Let's begin on the surface that the binder covered: a patch of the UPF0102 protein PG_1874, from Porphyromonas gingivalis, where strand residues lay beside the end of a helix and the loop that followed it. It offered a mix of acidic side chains, hydrophobic groups and exposed backbone, and facing it was a minibinder of 68 residues. Every structure and every effect on binding described here was computed rather than measured.

The target sequence was: MADHNDRGRQGEEIALKHLRQQGYQIEALNWQSGRRELDIVASTSRELVVVEVKTRTEGFLLAPEEAVDARKRRLISESAHHYVRMYAIDLPVRFDVISVVLSADGSCKRIEHRENAFPLLLKRSQRSTPRRRRL

The binder started as: MTRAEHIAEAKRRLERLRSFKDDPEFGQVYARMEMLIEWISNPNTSDHLFALRLRRLQKLLDRLEAQQ

From the binder's second helix, Q28 hydrogen-bonded to target S33 and the backbone of Q32, V29 rested on target M86, and W39 lay against target E27. Binder R32 formed a salt bridge with that same glutamate. From the third helix, R56 also paired with target E27, K59 paired with target D90, L49 and L60 met target Q25 and Y87 respectively, and R63 reached the backbone of target R85 and M86. Each mutant was compared with the parent sequence, meaning the best design up to that point.

The predicted outcome of the first substitution, N42D, was a gain in binding. This position sat in a binder loop, and neither asparagine nor aspartate made a lasting contact with the target. Elsewhere, binder W39, L49 and K59 picked up packing against target Q25, S45 and A88 respectively, while binder Q28 left target M86. The added negative charge may have acted indirectly, though the contacts did not show how. N42D was carried forward.

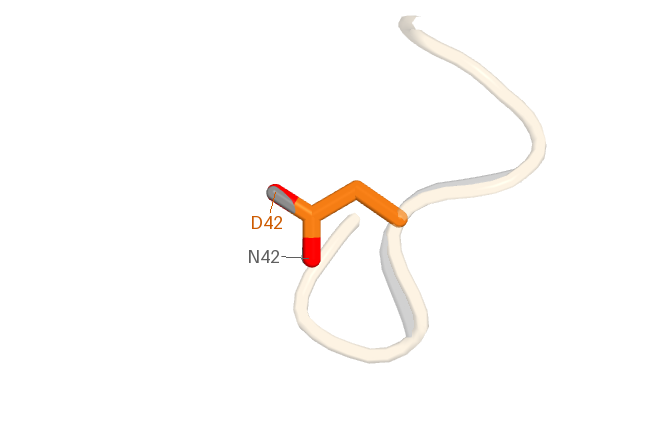
The N42D site, with no target residue near enough to draw; close-ups show the old side chain in gray, the new one in orange and target residues in blue. Dashes in these pictures mark polar contacts in a single prediction; only those that persist from model to model count as bonds in the text.

In the R56V mutant, predicted recognition of the target was far poorer than in the parent sequence. From the third helix, the arginine had formed a salt bridge with target E27 while lying against A88 and I89. With valine, the binder could not be placed reliably. A short, uncharged side chain presumably lacked the reach and chemistry for that double job.

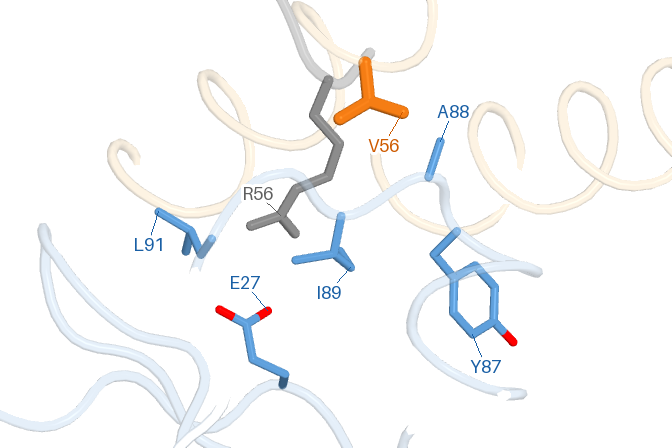
R56V on the binder, shown with target E27, Y87, A88, I89 and L91.

Applied to this binder, R55K was predicted to be detrimental to binding. Arginine and lysine at this third-helix position both formed a salt bridge with target D90. Around them, binder Q28 regained target S33 and M86, and binder L49 moved from target S45 to Q25, while binder W39 and L60 lost target Q25 and A88. Keeping the charge was not enough, and the cost may have lain in that rearrangement.

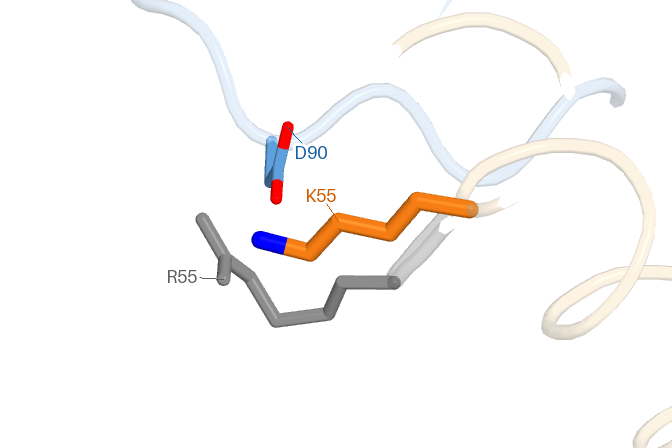
Binder substitution R55K beside target D90.

The computed verdict on R63Y: probably a much worse binder. Near the end of the third helix, the arginine had hydrogen-bonded to the backbone of target R85 and M86. Carbonyls at the end of a helix are natural partners for a flexible, positively charged donor. A rigid, neutral tyrosine likely could not serve them as well, and no dependable bound arrangement emerged.

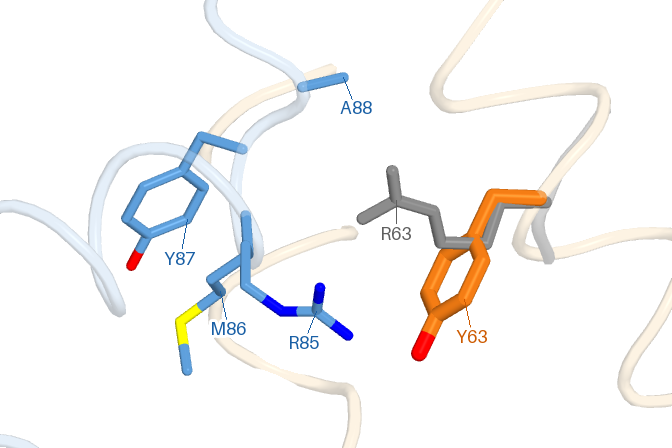
The R63Y mutant laid onto the parent's pose, with target R85, M86, Y87 and A88.

The binder with R63M was a weaker predicted hit than the parent sequence. Methionine kept some of the length and flexibility of arginine, but its side chain could not donate hydrogen bonds to the target backbone, and it only grazed target M86. The binder also shifted, with the same exchange of surrounding contacts seen for R55K. The parent sequence still carried N42D alone.

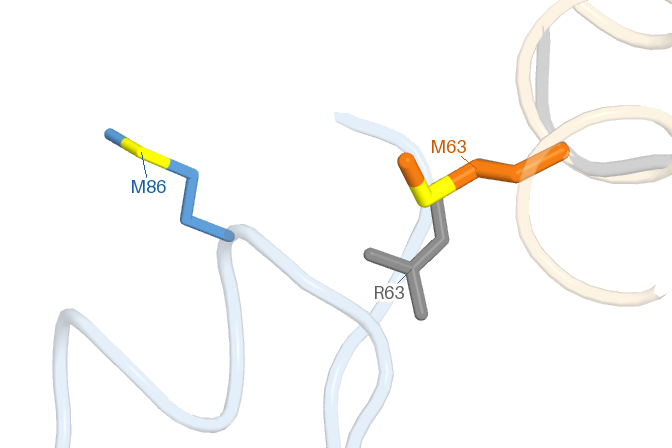
R63M near target M86, with the parent binder laid onto the new pose.

The modelled outcome of W39Y was a large loss of binding. This tryptophan, on the second helix, had spread across Q25 and E27 of the target strand, whereas the tyrosine mutant found no convincing placement. Both residues are aromatic, so the broader face of the indole ring may have been what mattered.

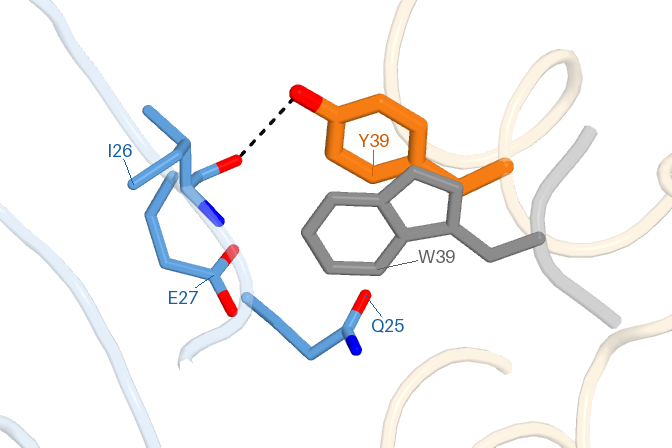
W39Y on the binder, opposite target Q25, I26 and E27.

In the R56H mutant, recognition was expected to be far poorer than in the parent sequence. Arginine had linked target E27 with the loop at A88 and I89, and with histidine the complex could not be modelled with confidence. Histidine is polar, but shorter and mostly uncharged at neutral pH. Taken with valine, it suggested a need for length, positive charge or both.

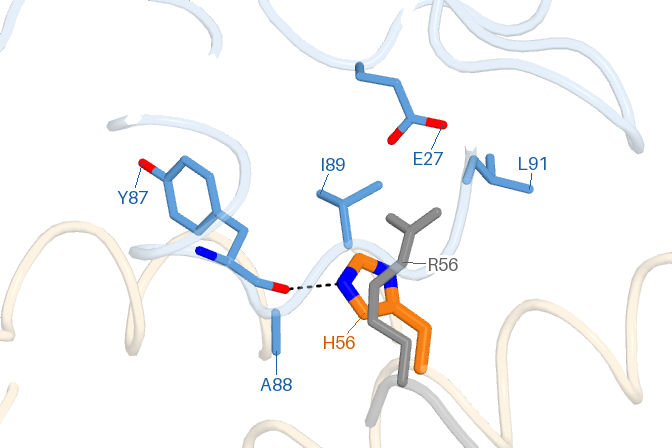
Binder substitution R56H among target E27, Y87, A88, I89 and L91.

V29I was predicted to be beneficial for binding. On the second helix, valine had only brushed target M86 and Y87 in the parent sequence, while isoleucine settled against M86. One extra carbon plausibly closed a small gap without changing the branched, hydrophobic character of the position. V29I joined N42D in the parent sequence.

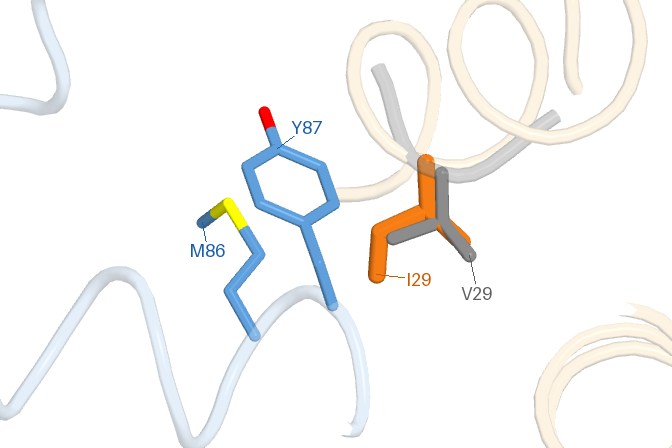
V29I on the binder, next to target M86 and Y87.

For R53Q, the prediction read: probably a far worse binder. This third-helix arginine had made only glancing contact with target Q25, and glutamine made none that persisted. Nearby, binder R56 lost its packing against target I89. R53 may have helped through its charge or by supporting that neighbour, but such modest contact changes did not fully explain the size of the loss.

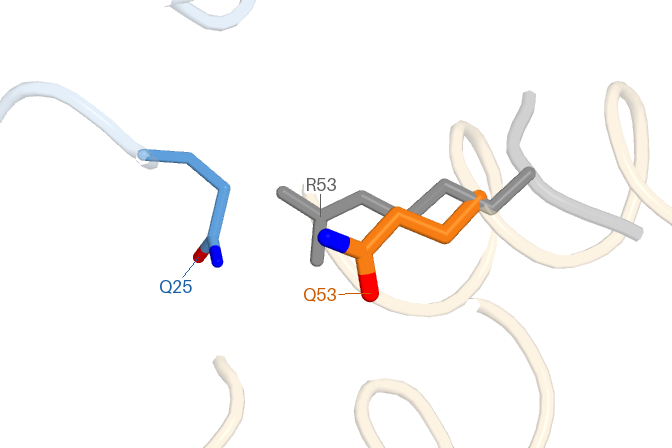
Binder substitution R53Q, shown with target Q25.

The binder with R32L came out as a much weaker predicted hit than the parent sequence. From the second helix, arginine had engaged both the side chain and backbone of target E27, hydrogen-bonded to Y83 and leaned on Y87. Leucine could offer none of those polar interactions, and apparently no packing good enough to compensate, since the binder's position was left uncertain.

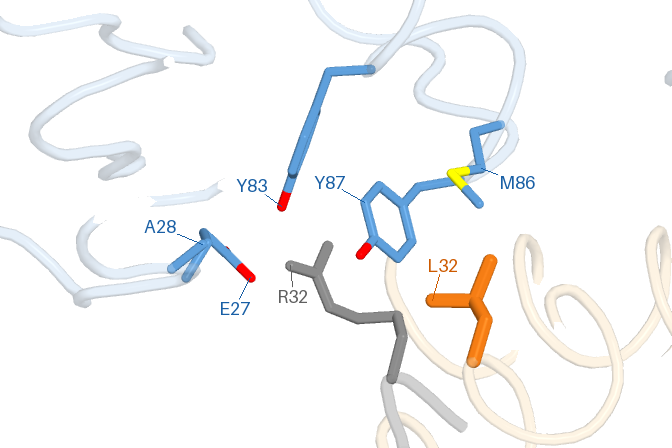
R32L on the binder, with target E27, A28, Y83, M86 and Y87.

The computed outcome of R32D was a large loss of binding. No trustworthy complex was obtained, so the reason had to be inferred. Aspartate put a negative charge where arginine had paired with target E27, inviting repulsion, and it offered little surface to lay against target Y87.

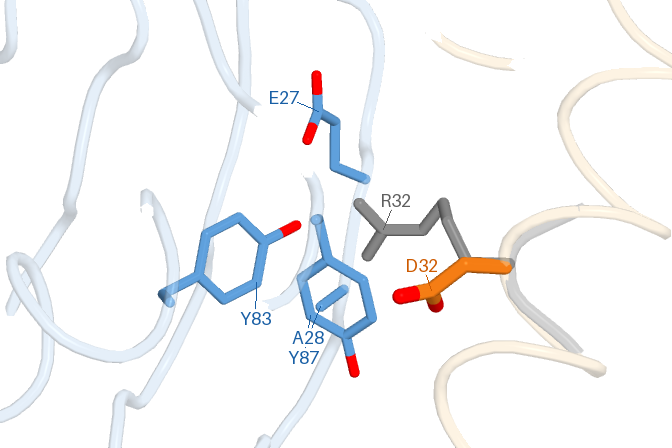
The R32D mutant laid onto the parent's pose, with target E27, A28, Y83 and Y87.

In the R32M mutant, predicted recognition was greatly improved over the parent sequence. Methionine gave up the polar contacts with target E27 and Y83 but stayed against Y87. Meanwhile, binder L52 gained packing on target L91, binder R56 gained a hydrogen bond to the backbone of target Y87, and binder R55 lost its salt bridge to target D90. So the charge at position 32 was dispensable, yet leucine had shown that hydrophobicity alone was insufficient. A flexible, unbranched chain may have fitted against the tyrosine while letting the third helix seat better. R32M was kept, alongside N42D and V29I.

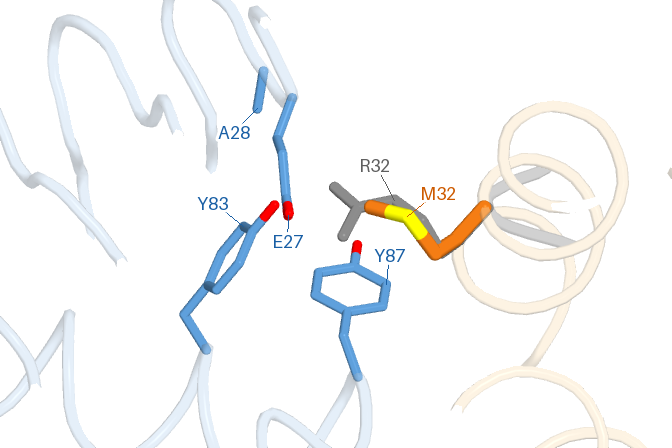
Binder substitution R32M, shown with target E27, A28, Y83 and Y87.

Applied to this new parent sequence, L49H was predicted to be strongly detrimental. Early in the third helix, both leucine and histidine rested on target S45, and the mutant even recovered the salt bridge between binder R55 and target D90. The contacts did not account for the loss, although a polar ring may have been harder to bury there.

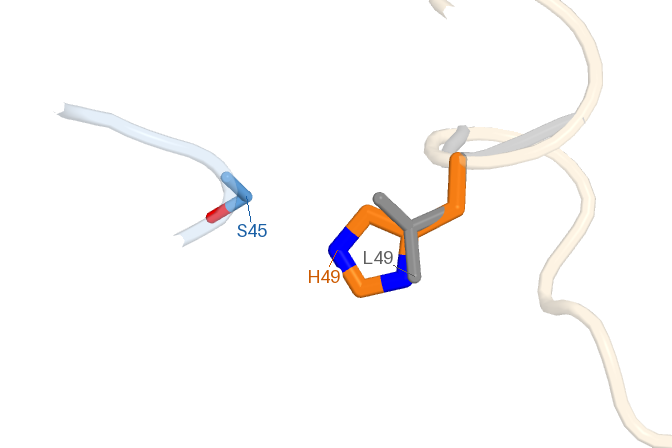
L49H beside target S45, with the parent binder laid onto the new pose.

R63M then came up again in the updated background, and the computed verdict was: probably a worse binder. As before, hydrogen bonds to the backbone of target R85 and M86 gave way to a faint touch on M86. The improvements on the second helix had apparently not made this arginine expendable.

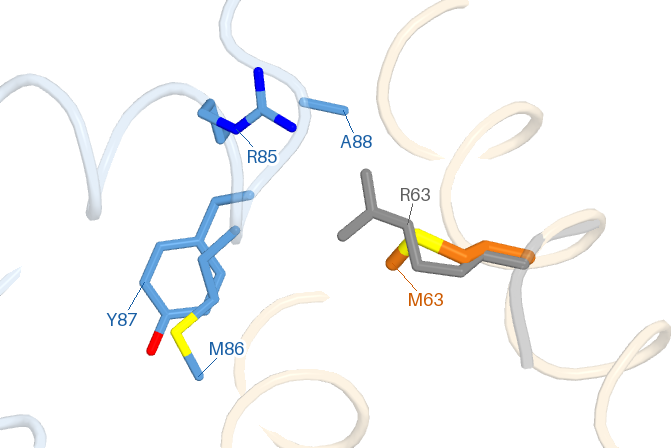
R63M on the binder, with target R85, M86, Y87 and A88.

The binder with Q28V was modelled as a far weaker hit than the parent sequence. On the second helix, glutamine had hydrogen-bonded to the backbone of target Q32 while lying across M86 and Y87. Valine retained only the contact with Y87. It had no polar group to offer the strand, and was probably too short to span the same surface.

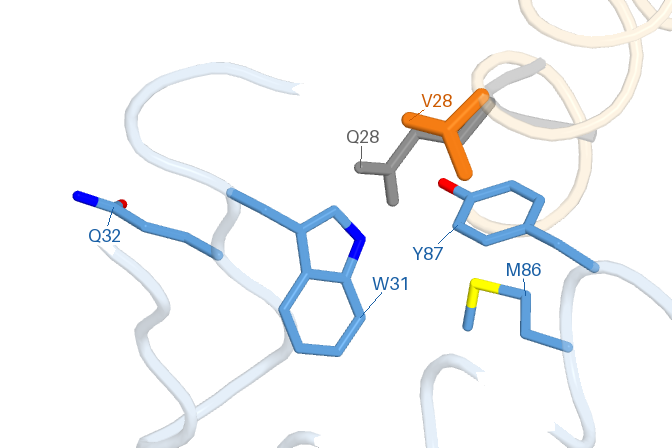
Binder substitution Q28V near target W31, Q32, M86 and Y87.

The predicted outcome of L52F was a steep loss of binding. At this third-helix position, leucine and phenylalanine both sat against target L91, so the contacts left the result unexplained. One possibility was that the larger, flat ring fitted the space less comfortably. Leucine stayed.

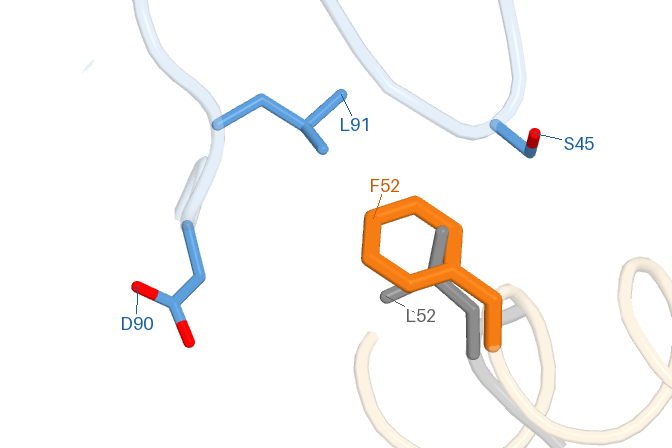
L52F on the binder, shown with target S45, D90 and L91.

The best design overall therefore carried V29I, R32M and N42D. It was predicted to bind far better than the starting design, and its interface was modelled with confidence.

Its sequence was: MTRAEHIAEAKRRLERLRSFKDDPEFGQIYAMMEMLIEWISDPNTSDHLFALRLRRLQKLLDRLEAQQ

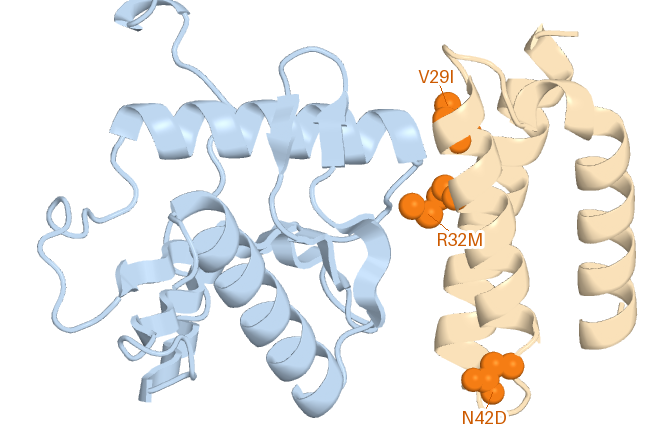
The whole final complex, with the target in pale blue, the binder in pale orange and the side chains from V29I, R32M and N42D as orange spheres.

So what did this target want from a binder? The predictions favored hydrophobic cover over target M86 and Y87, supplied by binder I29, M32 and L60, with isoleucine preferred to valine at 29 and methionine the best residue tried at 32. Around that centre they favored long polar side chains on the binder: Q28 for the backbone of target Q32, R56 for target E27 and the backbone of Y87, and R63 for the backbone of target R85 and M86. Binder W39 covered target Q25 and E27, joined at E27 by binder M35, which was never varied.

At the margins, the predictions favored binder leucines at 49 and 52, arginines at 53 and 55, and aspartate at 42, for reasons the contacts only partly revealed. They argued against leucine or aspartate at 32, a smaller ring at 39, histidine at 49 and phenylalanine at 52, and against trading away the long, hydrogen-bonding side chains at 28, 56 and 63.